User: Here is a nanobody designed against the U6 snRNA-associated Sm-like protein LSm8.

Target: MSGLESYVNTTVSIITADGRNFVGTLKGFDQTINIILDESHERVYSMNTGIEQVVLGLHIIRGDNVAVIGQLDESIDSKLDFSTIRGMPLEPVVH

Starting design: EVQLVESGGGLVQPGGSLTLSCAASGFTFSDFFMAWYRQAPGKKRELVAGIFVGGSTFYADSVKGRFTISRDNAKNSVYLQMNSLRAEDTAVYYCAAVSPPPDPGERNKLYWGQGTLVTVSS

Predicted starting complex, target first:
């Protein structure tokens, strides 16, 4: 399977180099791995509150800012209670 | 002020063709990702096609092979060539622009046009 092509039209979770988490449907990418997500949101972590989901819609992520990309595991993701999860900013909390 | 103005919508018979245009102003057009969405009555707005700054394109599966997105940076315009139109292509079509990718940690801004109606009907 080629790289990002297998992710097209799937829900992905992306961790950026600055530690932010974006979730959405991967709709396309270019040769420098700039990625366009549709129906996307950012999952914002803090020590004091649950995960905040900030709705973004159509969102582009620079190729030089992508650290991790993976297909979202809905069987695990659907079991998460975002109101109870705490973490310092820059920690990936996807499981 | 960012402005996106769509034109070229209208009534067309099934199997026909139509070209939509979107004229942009208020930003450096050549630096933006451009896209077309559509919204049929009672349905969610859906992404139809997109074109990256470097010219790479992608399409929704429902329009692949029939629609072509293109851009003309000299005219600050993006186009959607729609061929082999079907009744299910009836929708209001919206031009969208996404700001240049920001520094790490910044969010893009998403801009919308007013829409142009395409009706495919005999």
């Amino acid at each position: 399977m080629s790289g990002l092509e297998s992710y097209v039209n799937t829900t992905v979770s992306i961790i950026t180099a600055d530690g932010r988490n974006f979730v959405g449907t991967l709709k396309g990418f270019d040769q420098t791995i700039n990625i366009i997500l549709d129906e996307s949101h950012e999952r914002v972590y803090s020590m004091n509150t649950g995960i905040e989901q900030v709705v973004l819609g159509l969102h582009i992520i620079r190729g030089d800012n992508v650290a991790v990309i993976g297909q979202l595991d809905e069987s695990i993701d659907s079991k998460l209670d975002f109101s109870t999860i705490r973490g310092m900013p820059l920690e990936p909390v996807v499981h | 002020e960012v402005q996106l103005v769509e034109s070229g919508g209208g009534l067309v018979q099934p199997g026909g063709s139509l070209t939509l245009s979107c004229a942009a102003s208020g930003f450096t057009f050549s630096d933006f990702f451009m896209a077309w969405y559509r919204q049929a009555p009672g349905k969610k707005r859906e992404l139809v096609a997109g074109i990256f700054v470097g010219g790479s394109t992608f399409y929704a599966d429902s329009v692949k092979g029939r629609f072509t997105i293109s851009r003309d940076n000299a005219k600050n315009s993006v186009y959607l060539q729609m061929n082999s139109l079907r009744a299910e292509d009836t929708a209001v079509y919206y031009c969208a622009a996404v700001s240049p990718p920001p520094d790490p940690g910044e969010r893009n801004k998403l801009y919308w046009g007013q829409g142009t109606l395409v009706t495919v009907s005999s």

How does it sit on the target?

Advisor: Every structure and binding outcome here is computed, not measured. Numbering runs sequentially along each chain, with no antibody scheme.

The binder's CDR2 lays Phe52 and Phe58 across the target's strands around Gly28 and Ile36. CDR3 covers target Leu58, His59 and Ile60 and reaches Arg62, Asp18 and Arg20. The binder's framework Tyr37 hydrogen-bonds to target Asp38. Each trial is compared with the parent sequence, the best design so far.

User: Is the F33Y+N108H variant predicted to bind more strongly?

Advisor: No, it is predicted to bind far more weakly. In CDR1, Tyr33 touches target Ile60 where phenylalanine touched Ile36. In CDR3, His108 keeps the hydrogen bond to the target's Ile60 backbone but loses the one to His59. Either mutation could be responsible.

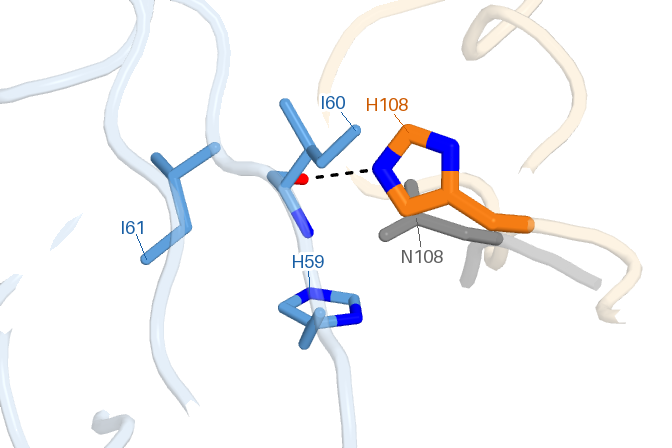
N108H beside target His59 and Ile60, with the old side chain gray, the new one orange and target residues blue. The close-ups each come from a single predicted structure, whose polar contacts are dashed; a bond that most other predictions lack is treated as absent in the text.

User: How does F58D+N108A affect recognition of the target?

Advisor: Predicted recognition suffers greatly, and no reliable bound arrangement emerges. Aspartate replaces a ring lying on target Lys27, Gly28 and Ile36, while alanine cannot make asparagine's side-chain hydrogen bonds. Both losses plausibly matter.

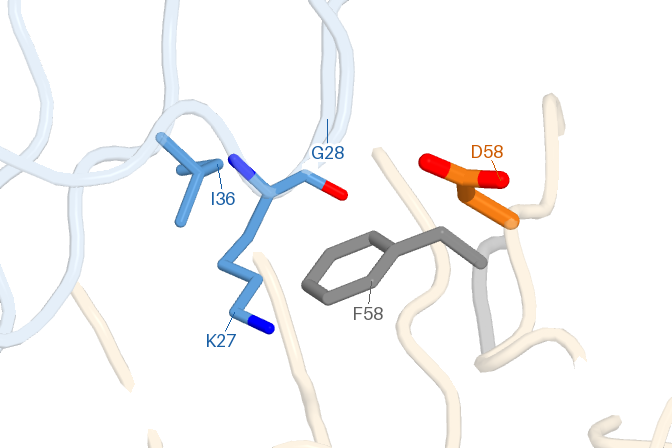
F58D with target Lys27, Gly28 and Ile36.

User: Would P104R+L110M bind less well than the parent sequence?

Advisor: Yes, less well, by prediction. In CDR3, Arg104 retains proline's contact with target Asp18 without forming a salt bridge, and loses target Asn65. Met110 rests on target Leu58 as leucine did. The cost cannot be assigned to either alone.

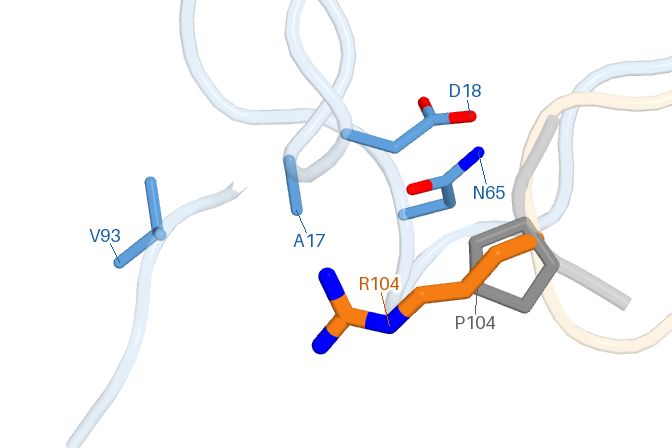
P104R with target Asp18 and Asn65.

User: Is binding preserved, improved or reduced following F52Y+P102L?

Advisor: Predicted binding is sharply reduced, and the binder cannot be placed with confidence. Its Phe52 normally fits against target Gly28, Phe29, Asp30, Asn34, Ile36 and Ile60, where an added hydroxyl may not fit. Replacing Pro102, whose backbone bonds to target Arg62, may also loosen CDR3.

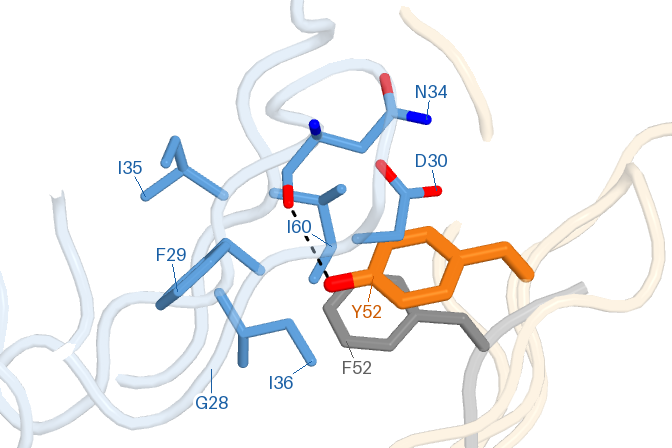
F52Y among target Phe29, Asp30, Asn34, Ile36 and Ile60.

User: Say what G54D+S56T does to the interaction.

Advisor: It tightens the modelled interaction. In CDR2, Gly54 has no lasting contact, whereas Asp54 touches target Asp30 and hydrogen-bonds to the backbone of target Gln31. That bond may outweigh the repulsion between the aspartates, though Thr56, which keeps serine's contact with Asp30, could contribute. Both mutations enter the parent sequence.

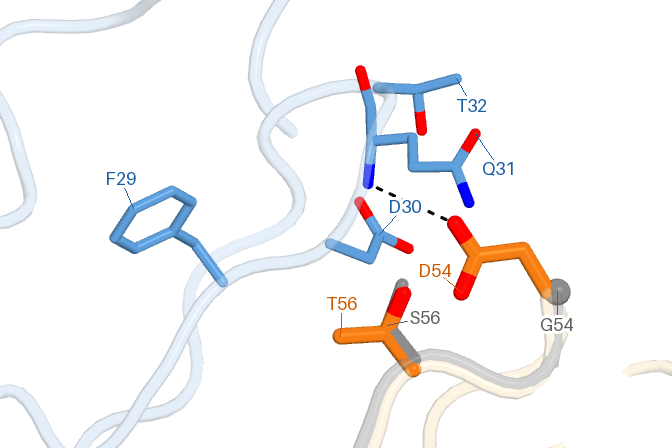
G54D and S56T near target Asp30 and Gln31.

User: Is P101K predicted to bind more strongly?

Advisor: No, it appears comparable. CDR3's Pro101 only grazes target Ile60 and Arg62, and lysine just brushes Arg62, so little seems to be at stake. Proline stays.

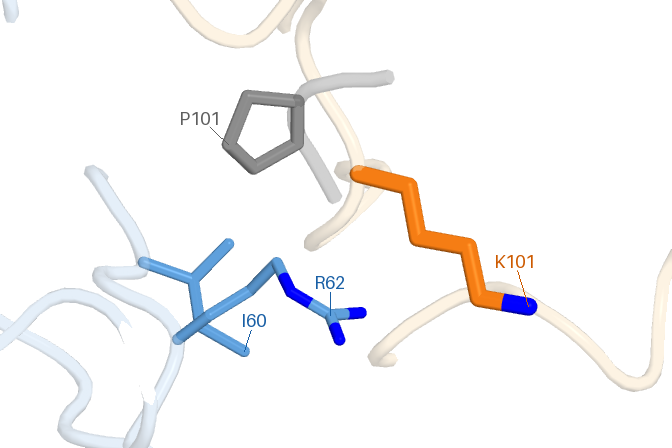
P101K beside target Ile60 and Arg62.

User: Help me understand the effect of F52M+N108G on recognition.

Advisor: Recognition suffers badly in the prediction. Met52 misses target Gly28 and Ile60, which the ring reached. Gly108 gives up the hydrogen bonds to target His59 and Ile60, keeping only a faint touch on His59. Contacts thin out in both CDR2 and CDR3, which probably explains the drop.

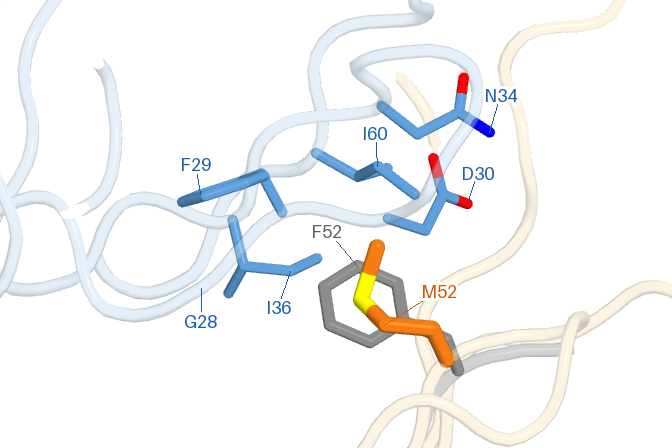
F52M with target Gly28, Asp30, Asn34, Ile36 and Ile60.

User: Would G105L+L110Y bind less well than the parent sequence?

Advisor: Yes, it is expected to. Tyr110 adds hydrogen bonds to target His59 and the Leu58 backbone. However, Leu105 loses glycine's backbone bonds to target Asp18 and Arg20, and binder Arg107 loses its salt bridge with target Glu42. New hydrogen bonds in one part of CDR3 do not guarantee a net gain.

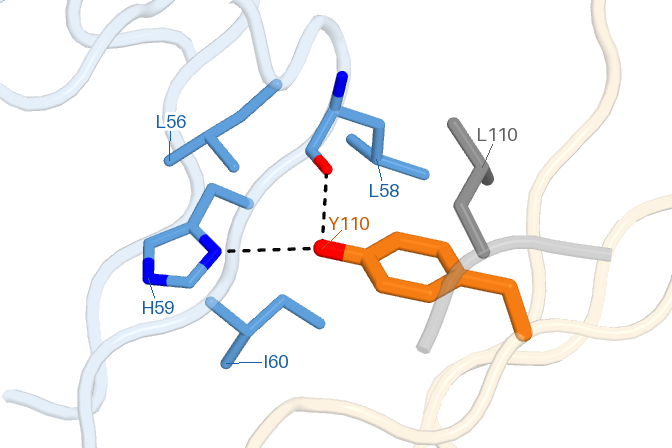
L110Y beside target Leu58 and His59.

User: Following G105Q, is binding preserved, improved or reduced?

Advisor: Predicted binding is preserved. Gln105 keeps the backbone bond to target Arg20 and drops the one to Asp18, while binder Arg107 no longer sits near the like-charged Arg20. Glycine seems dispensable here, but the parent sequence is unchanged.

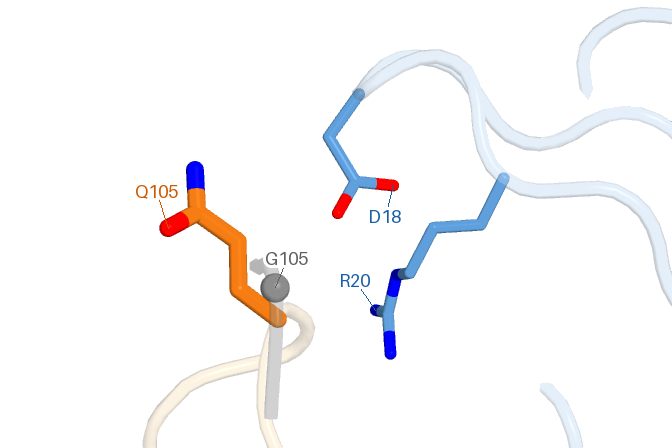
G105Q with target Asp18 and Arg20.

User: What does V98L+N108Q do to the interaction?

Advisor: It tightens the computed interaction. Both CDR3 side chains grow by a carbon. Leu98 keeps valine's contacts with target Leu58 and Ile60 and adds His59, while Gln108 retains the hydrogen bonds to target His59 and the Ile60 backbone. Fuller packing may be the reason, even though binder Gly105 loses its bond to target Arg20 and binder Arg107 its salt bridge. The pair is carried forward.

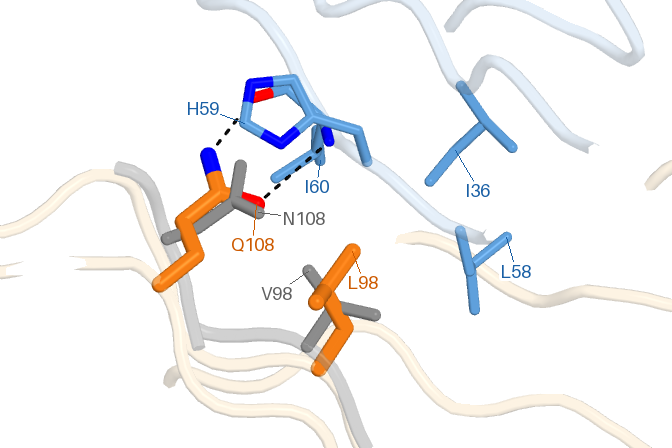
V98L and N108Q against target Leu58, His59 and Ile60.

User: Is D54S+R107L predicted to bind more strongly?

Advisor: No, the prediction is weaker binding. Ser54 loses the hydrogen bond to target Gln31 and scarcely reaches Asp30. Binder Arg107 only skims target Val54 and Leu56, and leucine makes no stable contact. The lost bond is the likelier cause, though this trial does not isolate it.

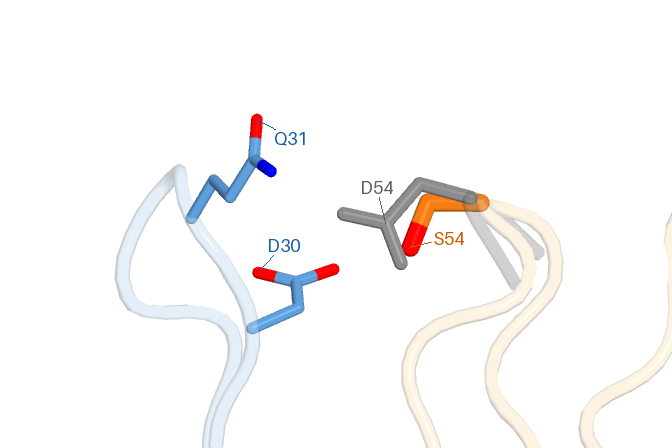
D54S near target Asp30 and Gln31.

User: How well does the binder recognise the target after F58Q+L98Y?

Advisor: Predicted recognition suffers severely, with no dependable model of the complex. Glutamine removes the binder's ring from target Lys27, Gly28 and Ile36, and tyrosine may be too bulky for leucine's place against target Leu58 and Ile60.

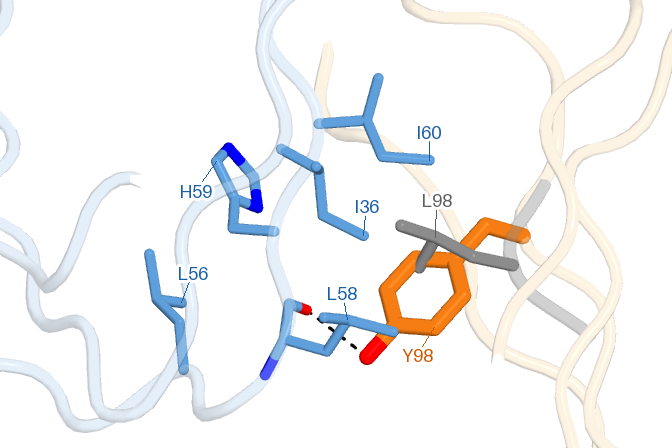
L98Y with target Ile36, Leu58, His59 and Ile60.

User: Would L98W bind less well than the parent sequence?

Advisor: Yes, far less well in the prediction. Trp98 still touches target Leu58 and Ile60 but loses His59. Binder Tyr37 also parts from target Asp38, and binder Phe33 shifts from target Leu58 to Ile60. The large ring seems to disturb the surrounding fit.

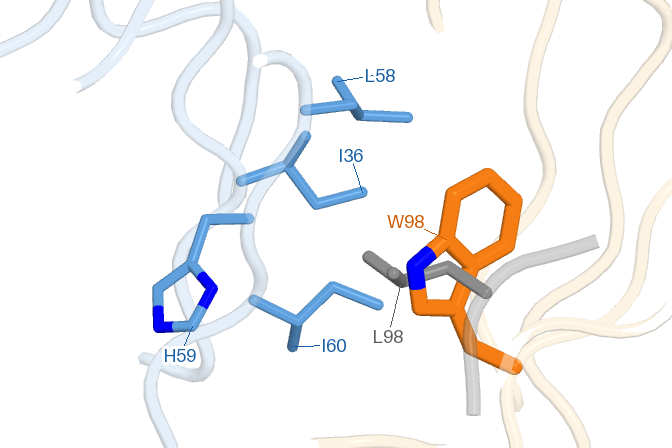
L98W beside target Leu58, His59 and Ile60.

User: Does T56S+L98I preserve, improve or reduce binding?

Advisor: It preserves predicted binding. Ser56 touches target Asp30 as threonine does, and Ile98 keeps target Leu58 and Ile60 while missing His59. That contact therefore looks optional, pointing to bulk as tryptophan's problem. Neither mutation is kept.

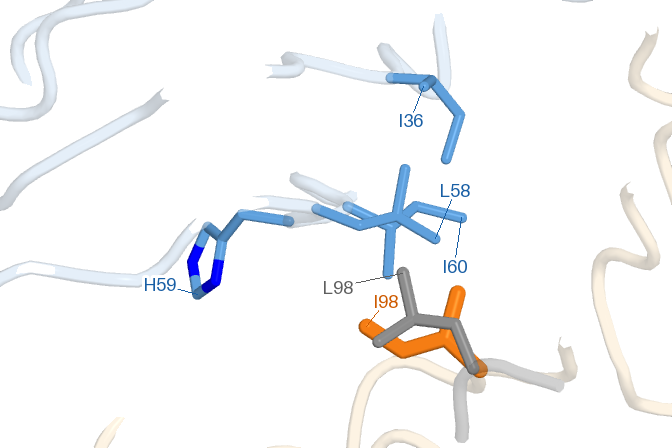
L98I with target Leu58, His59 and Ile60.

User: Say what P100N does to the interaction.

Advisor: It is predicted to tighten it. CDR3's Pro100 has no consistent contact, whereas Asn100 hydrogen-bonds to target Asn34, lies against Ile60 and Arg62, and makes a backbone bond to Arg62. Nearby, binder Pro101 leaves the target, Pro102 meets target Arg62, and Pro104 engages target Asp18 and Arg20. The polar amide and a freer backbone may both help the loop settle. Asn100 joins the parent sequence.

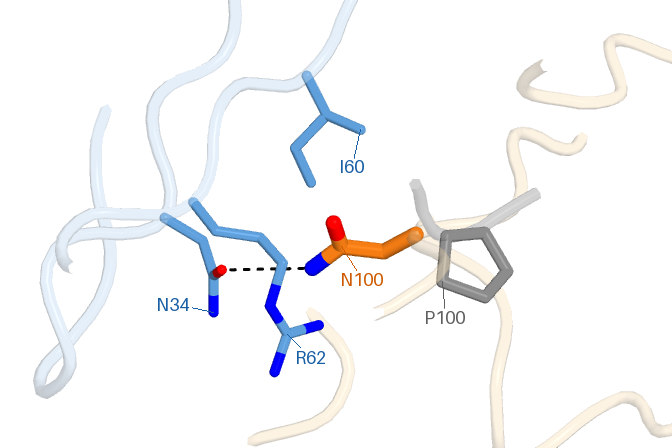
P100N among target Asn34, Ile60 and Arg62.

User: Is F33M+S99W predicted to bind more strongly?

Advisor: No, its predicted binding is weaker. Met33 keeps phenylalanine's contacts with target Ile36 and Leu58. CDR3's Ser99 just grazes target Ile60, and tryptophan finds no steady partner. The harm may be indirect, as binder Asn100 loses its bond to target Asn34, and binder Tyr37 and Phe52 lose some packing.

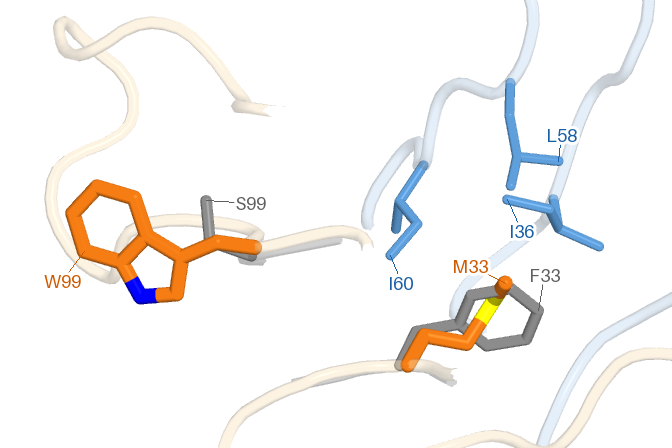
F33M and S99W with target Ile36, Leu58 and Ile60.

User: What is the effect of P102D on recognition?

Advisor: Predicted recognition looks essentially the same. Asp102 trades proline's packing on target Arg62 for a salt bridge, whose benefit may be offset by lost rigidity or the cost of shedding water. The mutation is not kept.

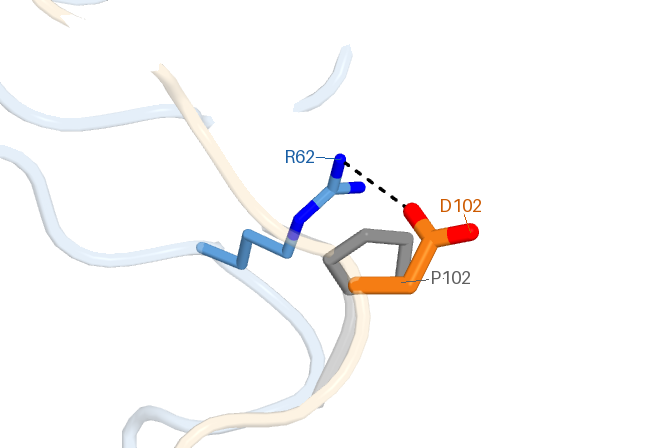
P102D beside target Arg62.

User: Which design comes out best, and what does this target want?

Advisor: The best carries G54D+S56T+V98L+P100N+N108Q. It is predicted to bind far better than the start, with a confidently modelled interface.

Final design: EVQLVESGGGLVQPGGSLTLSCAASGFTFSDFFMAWYRQAPGKKRELVAGIFVDGTTFYADSVKGRFTISRDNAKNSVYLQMNSLRAEDTAVYYCAALSNPPDPGERQKLYWGQGTLVTVSS

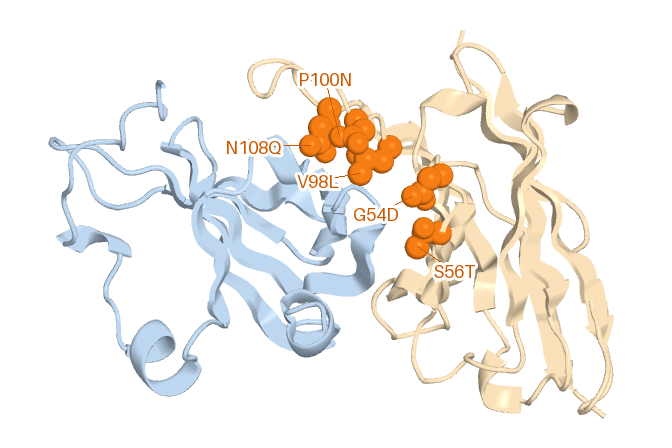
The final complex, with the target pale blue, the binder pale orange and side chains that differ from the start as orange spheres.

The predictions favor a hydrophobic centre over target Ile36, Leu58 and Ile60, built from binder phenylalanines at 33, 52 and 58 and a medium aliphatic residue such as leucine at 98. Every trial replacing one of those rings fares worse, though always alongside another mutation.

Around that centre, they favor hydrogen bonds from binder Asp54 to the target's Gln31 backbone, Asn100 to target Asn34 and Arg62, and an amide at 108 to target His59 and Ile60. Binder positions 101, 102 and 105 tolerate the polar replacements tried, and 56 accepts serine or threonine. The predictions argue against large aromatics at 98, against removing the amide at 108, and against assuming that an extra salt bridge or hydrogen bond will pay for the contacts it displaces.